The starting design is a 67-residue minibinder that sets its strands and loops against a DNA-(apurinic or apyrimidinic site) lyase from Pseudomonadota. All structures and binding outcomes here are computed predictions, not assay results.

Target: MFHLGDGTAVRYSDTRRFGLMDLVPAASLEQHALFKGLGLEPLSEAFTAEWLAARLKGKTTSIKAALLDQRLIAGLGNIYACEALYRAGISPVRLAGSLATKSGKPTKKTEALVASVKAVLEDAIKAGGSTLRDYARADGRLGRFQHRFKVYRREGKPCPRKGCGGTVRRIVQGGRSTFYCPTCQR

Starting design: MKLRLARGVLAPRREDGSYYILNTGDENVRVRVRFSDGETIRFRLDAGMVAVIRRPGVDPEIEAVLD

A model of the two together, with the target as the first chain:
């Protein structure tokens, strides 16, 4: 068992010792999540701009608060919510309902946000996969934070978007820090 | 039923049978993985970090709780 040193941890076991099947059936997992009141998993094919827009219609909370609502999007937490909004160019203070038309259809911002949520998660998976060869001890205690975030904990630093020239800002929303670039996130 | 994950934690399964445990929140979690063959592993997954679990042919139960 190994723990990768640059923000990932890996566990690997000898397969000849332990050979059983690997999957919670999708129906069983979905039923379990619904019983606990959880929302849709963001890497699911069902997580689409159409699905999201229908549920954002009329919401008067900020889009940042909506992204953190586990009854809407299961498993998206503060770091990756900030990073997804940055990638999408969307202000975290924007009203969630503004990402849908009056009839609950997606806008370009809805499409950008869904694509960006999937992209930040897939990038993290790819980084974890690409560092599997750099194993660490499998004690589960060590791992590097992913220090290459674009905005998270970078308040006061230049916005990394080429050509932007803005400065990353920190505000507080719902008792959590939000990091964003007010120049390019609209 | 096989996944019990704190808010901000995802555990997608990839086609090769690996599970990628992503801590997308700003709080550390403790992870416990129990395999159907009886082996149990534990580790801490710090905020923003990813772990990969791969054991072909074995069905894991994954629990991640806030530290």
């Amino acid at each position: 068992m190994f723990h990768l040193g640059d923000g990932t941890a890996v566990r690997y076991s000898d397969t000849r010792r332990f050979g059983l099947m690997d999957l919670v059936p999708a129906a069983s997992l979905e039923q379990h999540a619904l019983f606990k009141g959880l929302g849709l998993e963001p890497l699911s094919e069902a997580f689409t701009a159409e699905w999201l827009a229908a549920r954002l219609k009329g919401k008067t909370t900020s889009i940042k608060a909506a992204l953190l609502d586990q009854r809407l999007i299961a498993g998206l937490g503060n770091i990756y919510a900030c990073e997804a909004l940055y990638r999408a160019g969307i202000s975290p203070v924007r009203l969630a309902g503004s990402l849908a038309t009056k009839s609950g259809k997606p806008t370009k911002k809805t499409e950008a946000l869904v694509a960006s949520v999937k992209a930040v998660l897939e990038d993290a998976i790819k980084a974890g996969g690409s560092t599997l060869r750099d194993y660490a001890r499998a004690d589960g205690r060590l791992g590097r934070f992913q220090h290459r975030f674009k905005v998270y904990r970078r308040e006061g630093k230049p916005c990394p978007r080429k050509g932007c020239g803005g400065t990353v800002r920190r505000i507080v929303q719902g008792g959590r820090s939000t990091f964003y670039c007010p120049t390019c996130q609209r | 039923m096989k996944l019990r994950l704190a808010r901000g934690v995802l555990a997608p399964r990839r086609e090769d049978g690996s599970y990628y445990i992503l801590n997308t929140g700003d709080e550390n979690v403790r992870v416990r993985v129990r395999f159907s063959d009886g082996e149990t592993i534990r580790f801490r997954l710090d905020a923003g970090m990813v772990a990969v679990i791969r054991r072909p042919g074995v069905d894991p139960e994954i629990e991640a709780v806030l530290d």

Binder T24 hydrogen-bonds to the target backbone at G75, G77 and N78 through Y80. Binder L10, Y20 and L22 cover a largely nonpolar surface that includes target P42, L121 and I125. Salt bridges join binder R14 to target E122, and binder D26 and E27 to target R176. Each trial makes swaps in the binder and is compared with the baseline, the best design so far.

## Trial 1: Positions 39 and 58

With E39F and V58T, predicted binding weakens relative to the starting design. Neither original residue has a steady hold on the target. The new phenylalanine only grazes target Y12 and the binder moves slightly, which leaves the loss unexplained.

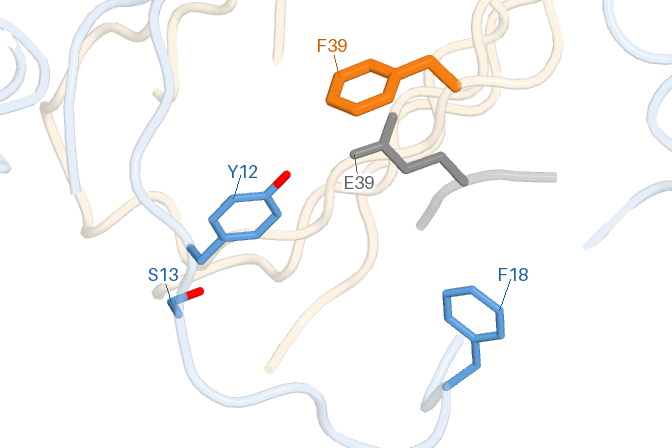
E39F near target Y12, S13 and F18, with the old side chain gray, the new one orange and target residues blue. Each close-up shows one of several predicted models, with close polar atoms joined by dashes; the text counts only contacts that most of the models share.

## Trial 2: Positions 10, 14, 46 and 58

Predicted affinity declines sharply with L10H, R14T, D46Y and V58R, and no reliable placement emerges. Binder L10 had rested against target P42, G75 and L121, while R14 paired with target E122. Making the first more polar and removing the second's charge are both plausible causes.

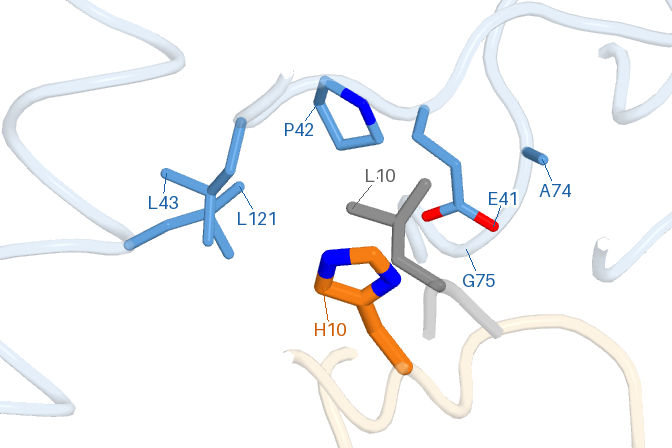
L10H among target P42, L43, G75 and L121.

## Trial 3: Positions 19, 27, 37 and 44

The computed effect of Y19F, E27S, D37N and R44T is unfavorable. Serine gives up the salt bridge from binder E27 to target R176, and the binder docks differently. The other positions have no steady contact before or after, so reduced negative charge beside R176 may matter.

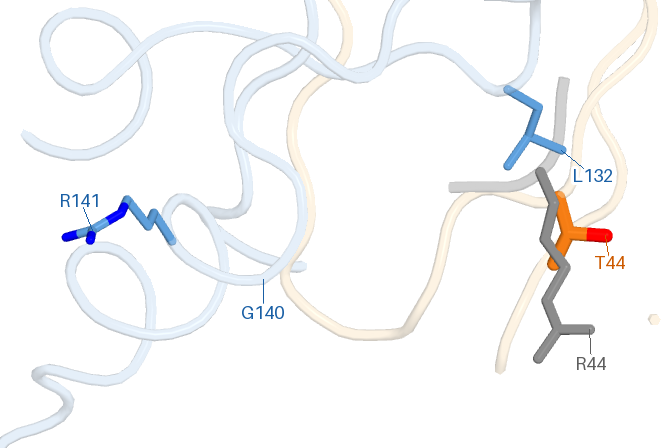
R44T near target L132, G140 and R141.

## Trial 4: Positions 24 and 48

The modelled grip of the T24Q, G48V variant loosens greatly, leaving its position uncertain. Binder T24 had bonded to the target backbone between G75 and Y80, and the backbone of binder G48 to target Y80. Such close approaches probably leave little room for larger side chains.

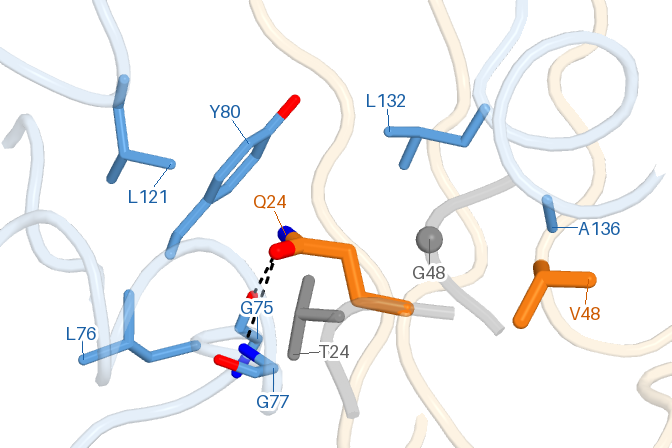
T24Q and G48V with target G75, L76, G77 and Y80.

## Trial 5: Positions 25 and 49

If G25D and M49L are introduced, the predicted verdict is improvement. Where glycine only skimmed the target, binder D25 lies against G77, hydrogen-bonds to the N78 backbone and pairs with R176. Binder E27 loses its bridge to that arginine, while D26 gains contact with target I79 and a hydrogen bond to Y152. Binder L49 keeps target R144 and trades F145 for Q146.

A carboxylate that meets both backbone and a positive charge is an attractive explanation, although neither swap is tested alone. Both enter the baseline.

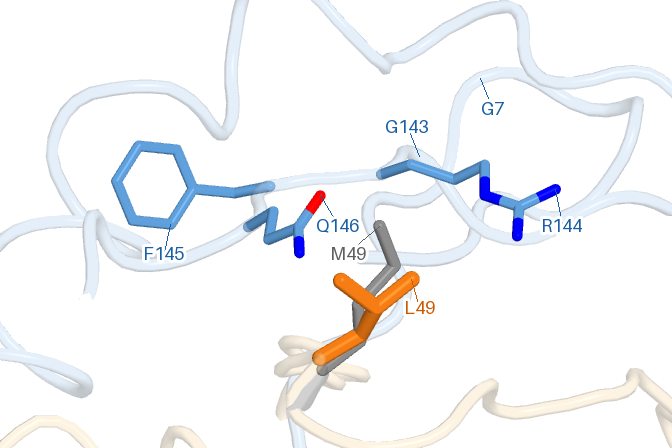
M49L beside target R144, F145 and Q146.

## Trial 6: Positions 3 and 46

L3V and D46K leave predicted binding about unchanged. Binder position 3 exchanges contact with target Y12 for glancing encounters with D22 and L29, and K46 just reaches target Q146. Binder G48 recovers a hydrogen bond to target Y80 that this baseline lacks. Both swaps seem peripheral, and neither is kept.

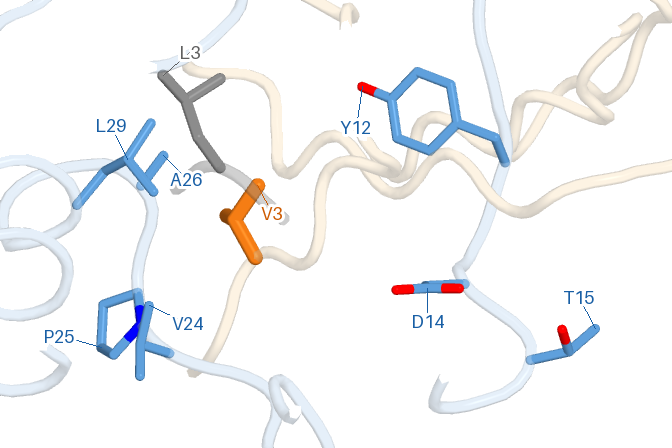
L3V near target Y12, D14 and L29.

## Trial 7: Positions 8, 13, 45 and 47

G8A, R13Q, L45Q and A47M bring a steep decline in predicted affinity. Binder G8 had skirted target Q70 and G75 through G77; alanine brushes only G75, in a different docking arrangement. Binder M47 grazes target I79 and R153, and positions 13 and 45 still lack steady contacts. These small differences do not explain so large a loss.

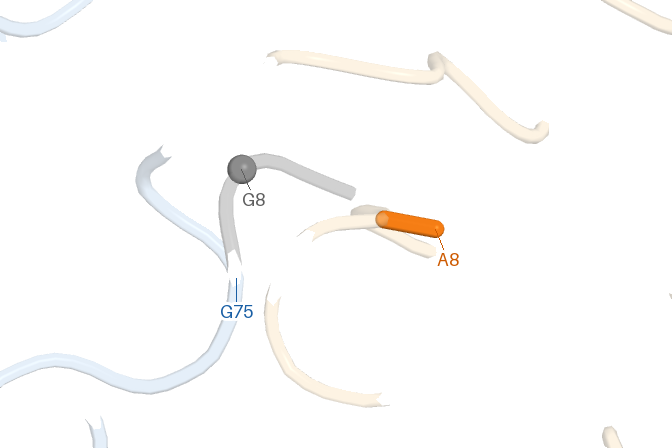
G8A beside target G75, with the old binder laid onto the new pose.

## Trial 8: Positions 13 and 48

R13K with G48A is computed to be unfavorable for binding. Position 13 stays clear of the target, while the added methyl at 48 presses against target F149. Some contacts form elsewhere, but binder L22, F43 and L49 lose target L121, L142 and Q146, respectively. Even alanine may be enough to push this face out of register.

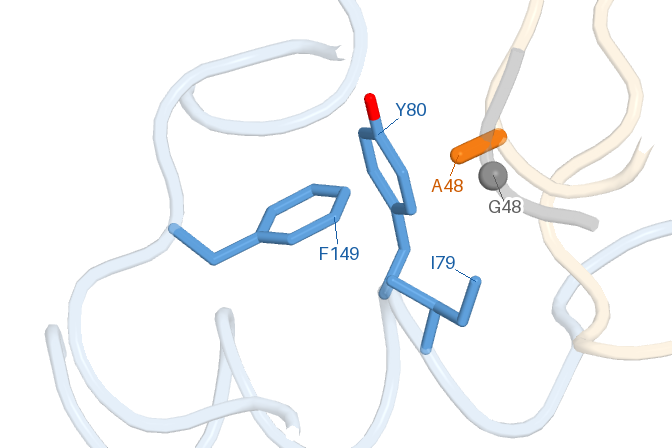
G48A among target I79, Y80 and F149.

## Trial 9: Positions 10, 22, 25 and 39

The predicted grip loosens severely with L10D, L22Q, D25E and E39L, and the complex has no dependable geometry. Both binder leucines had touched target L121, and polar replacements would be costly to bury there. Lengthening binder D25 could also upset its fit to target N78 and R176.

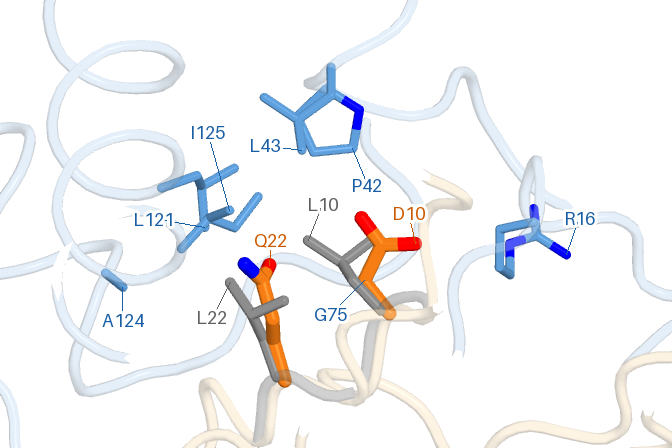
L10D and L22Q near target P42, L121 and I125, with the variant laid onto the earlier design's pose.

## Trial 10: Positions 20 and 24

If Y20R and T24V are introduced, severe impairment is predicted, with no convincing bound arrangement. Binder Y20 had covered target I125 and G129, a surface ill suited to a charge. Valine resembles threonine in shape but lacks the hydroxyl for bonding to the target backbone at G75 and G77. Either loss could be responsible.

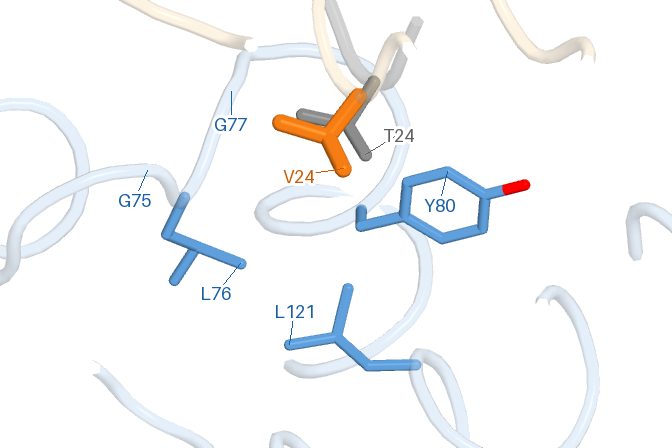
T24V beside target G75, G77 and Y80.

## Trial 11: Positions 5, 20, 25 and 39

With L5V, Y20E, D25E and E39D, predicted binding is much weaker and the placement is unresolved. Binder positions 5 and 39 had no steady contacts to lose. More likely causes are a charge replacing the ring over target I125, and the longer acid beside target N78 and R176.

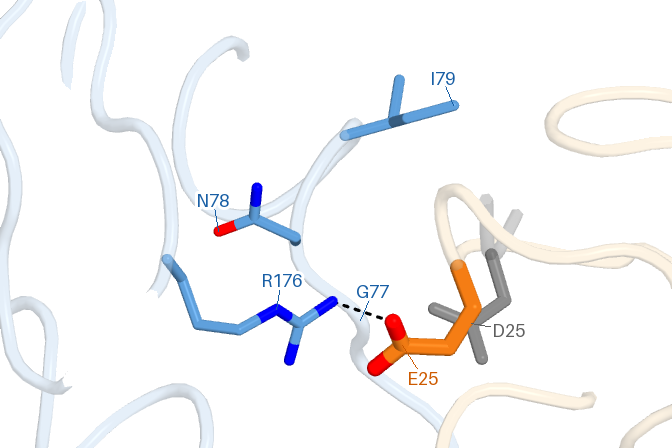
D25E with target G77, N78, I79 and R176.

## Trial 12: Positions 10 and 11

Computed affinity declines with L10Y and A11M. Tyrosine keeps the leucine's partners, adds target E41 and L43, and hydrogen-bonds to the L43 backbone; position 11 remains unengaged. Binder G48 regains its bond to target Y80, but F43 loses target L142. A richer local contact may come at the expense of the overall fit.

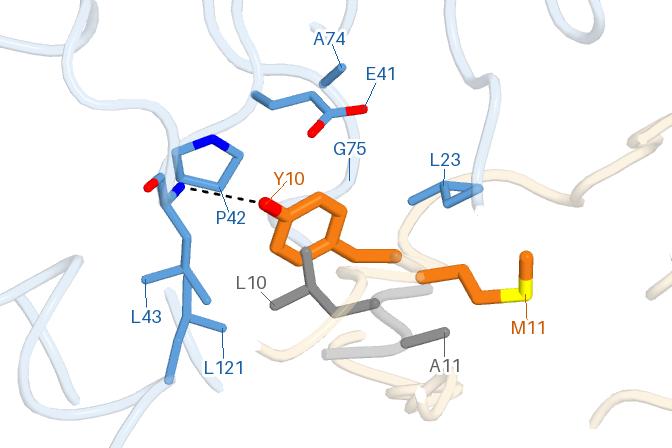
L10Y and A11M near target E41, P42, L43 and L121.

## Trial 13: Positions 2, 7, 52 and 54

The predicted effect of K2R, R7P, V52A and R54K is favorable. Binder P7 keeps contact with target Q70 while removing a positive charge near target R176. Binder A52 lightly meets target G129 through L132, where valine had leaned on L132. Binder K54 only brushes the target, R2 has no steady contact, and G48 bonds again to target Y80.

Less repulsion and a closer seat may both help, though neither is isolated. All four swaps join the baseline.

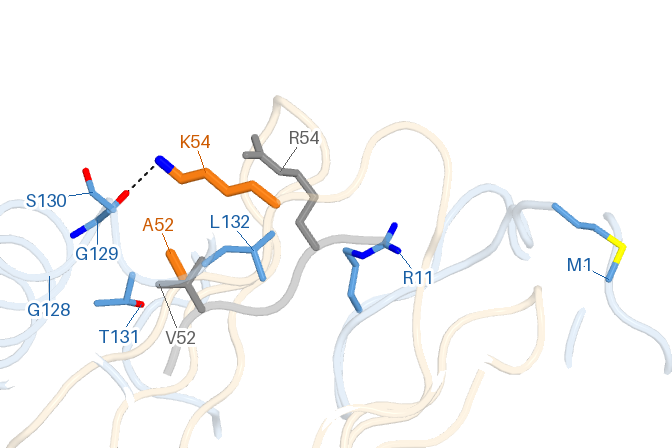
V52A and R54K near target G129, S130, T131 and L132.

## Trial 14: Positions 49, 50, 51 and 55

The modelled grip loosens with L49A, V50L, A51I and R55E. Binder A49 scarcely reaches target F145, L50 trades target A124 for I125, and I51 leaves target L142 for T131, L132 and Y135. Binder E55 gains a salt bridge to target R133, among other new contacts. However, binder L22, F43 and G48 lose target L121, L142 and Y80, suggesting that the reshaped strand displaces better interactions.

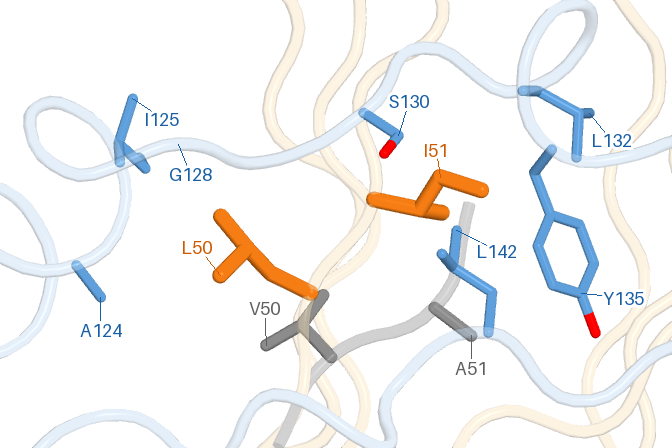
V50L and A51I among target A124, I125, L132 and Y135.

## Trial 15: Positions 7, 10, 43 and 52

If P7N, L10R, F43K and A52S are introduced, the predicted verdict is major impairment. Binder N7 retains target Q70. Binder R10 pairs with target E41 but abandons P42 and L121, while K43 bonds to the target A136 backbone but leaves L142. Binder S52 bonds to the target backbone at S130 and L132. These polar gains apparently cannot repay the lost hydrophobic packing.

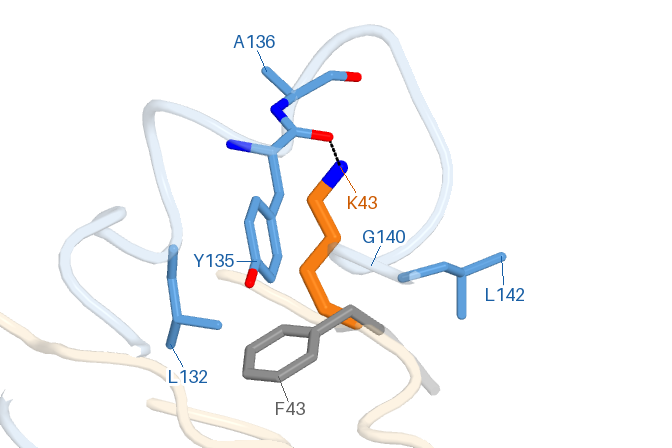
F43K among target L132, Y135, A136 and L142.

## Trial 16: Positions 8, 11, 25 and 59

G8N, A11Y, D25T and D59A greatly weaken predicted binding, and no trustworthy complex results. Threonine cannot supply the salt bridge from binder D25 to target R176, and asparagine may crowd the target loop that G8 skirted. Binder positions 11 and 59 had no steady partners.

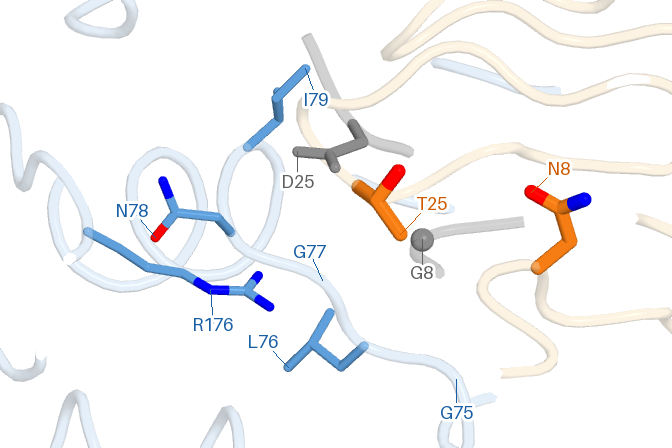
D25T and G8N near target G75, G77, N78 and R176.

## Trial 17: Positions 8, 42, 52 and 53

Predicted affinity falls with G8Y, R42S, A52V and I53V. Binder Y8 settles against target L68, Q70, L76 and G77, but neighboring P7 loses Q70. Positions 42 and 53 give up faint contacts, and V52 only grazes target G128 and L132. Added bulk at 8 or 52 may disturb the seating.

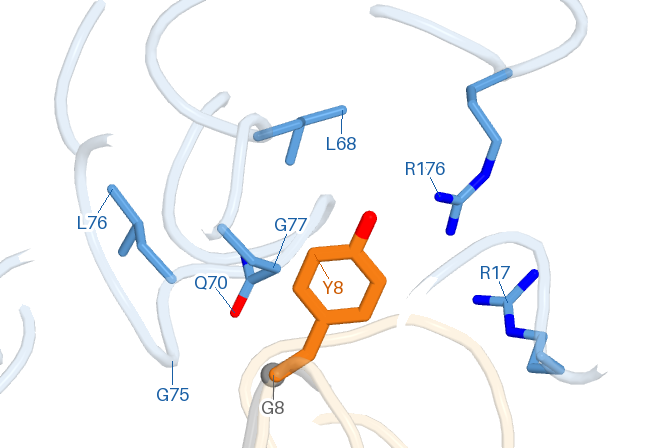
G8Y near target L68, Q70, L76 and G77, with the old binder laid onto the new pose.

## Trial 18: Positions 9, 24, 36 and 58

The computed effect of V9I, T24V, S36D and V58I is strongly unfavorable, with no credible docking. Binder V9 had only brushed target G75, and positions 36 and 58 had no steady contacts. Losing the T24 hydroxyl beside the target backbone is the likeliest cause, consistent with trial 10.

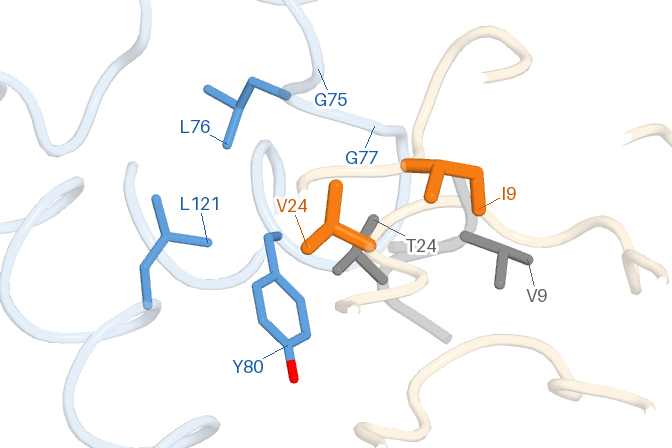
T24V and V9I near target G75, G77 and Y80.

The best design overall comes from trial 13 and carries K2R, R7P, G25D, M49L, V52A and R54K. It is predicted to bind better than the start, with a confidently modelled interface.

Final design: MRLRLAPGVLAPRREDGSYYILNTDDENVRVRVRFSDGETIRFRLDAGLVAAIKRPGVDPEIEAVLD

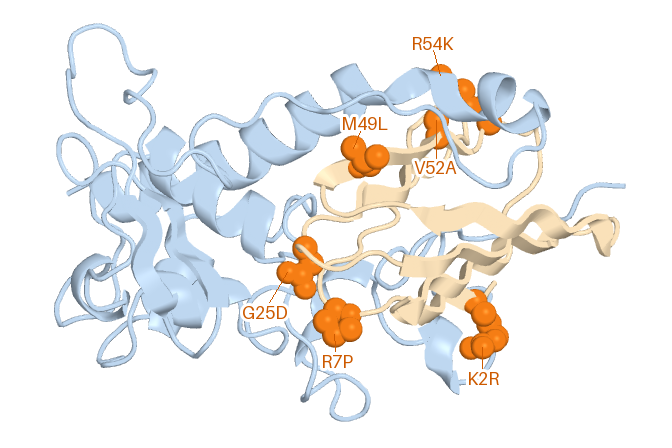
The final complex, with the target pale blue, the binder pale orange and side chains that differ from the start as orange spheres.

The predictions favor a close polar fit against target G75 through Y80: threonine at binder 24 for backbone hydrogen bonds, aspartates at 25 and 26 for target N78 and R176, and glycines at 8 and 48. Around this center they favor hydrophobic cover, with binder L10, Y20 and L22 over target P42, L121 and I125, and F43 against target Y135 and L142. Binder R14 supplies a countercharge for target E122. The preferred design also has an uncharged residue at binder 7, leucine at 49 and small side chains at 50 through 52.

Because swaps come in groups, these individual preferences remain inferences. The predictions argue against placing charges on the nonpolar patches, enlarging the closely fitted glycines, replacing binder T24 or D25, and adding contacts that unseat the rest of the interface.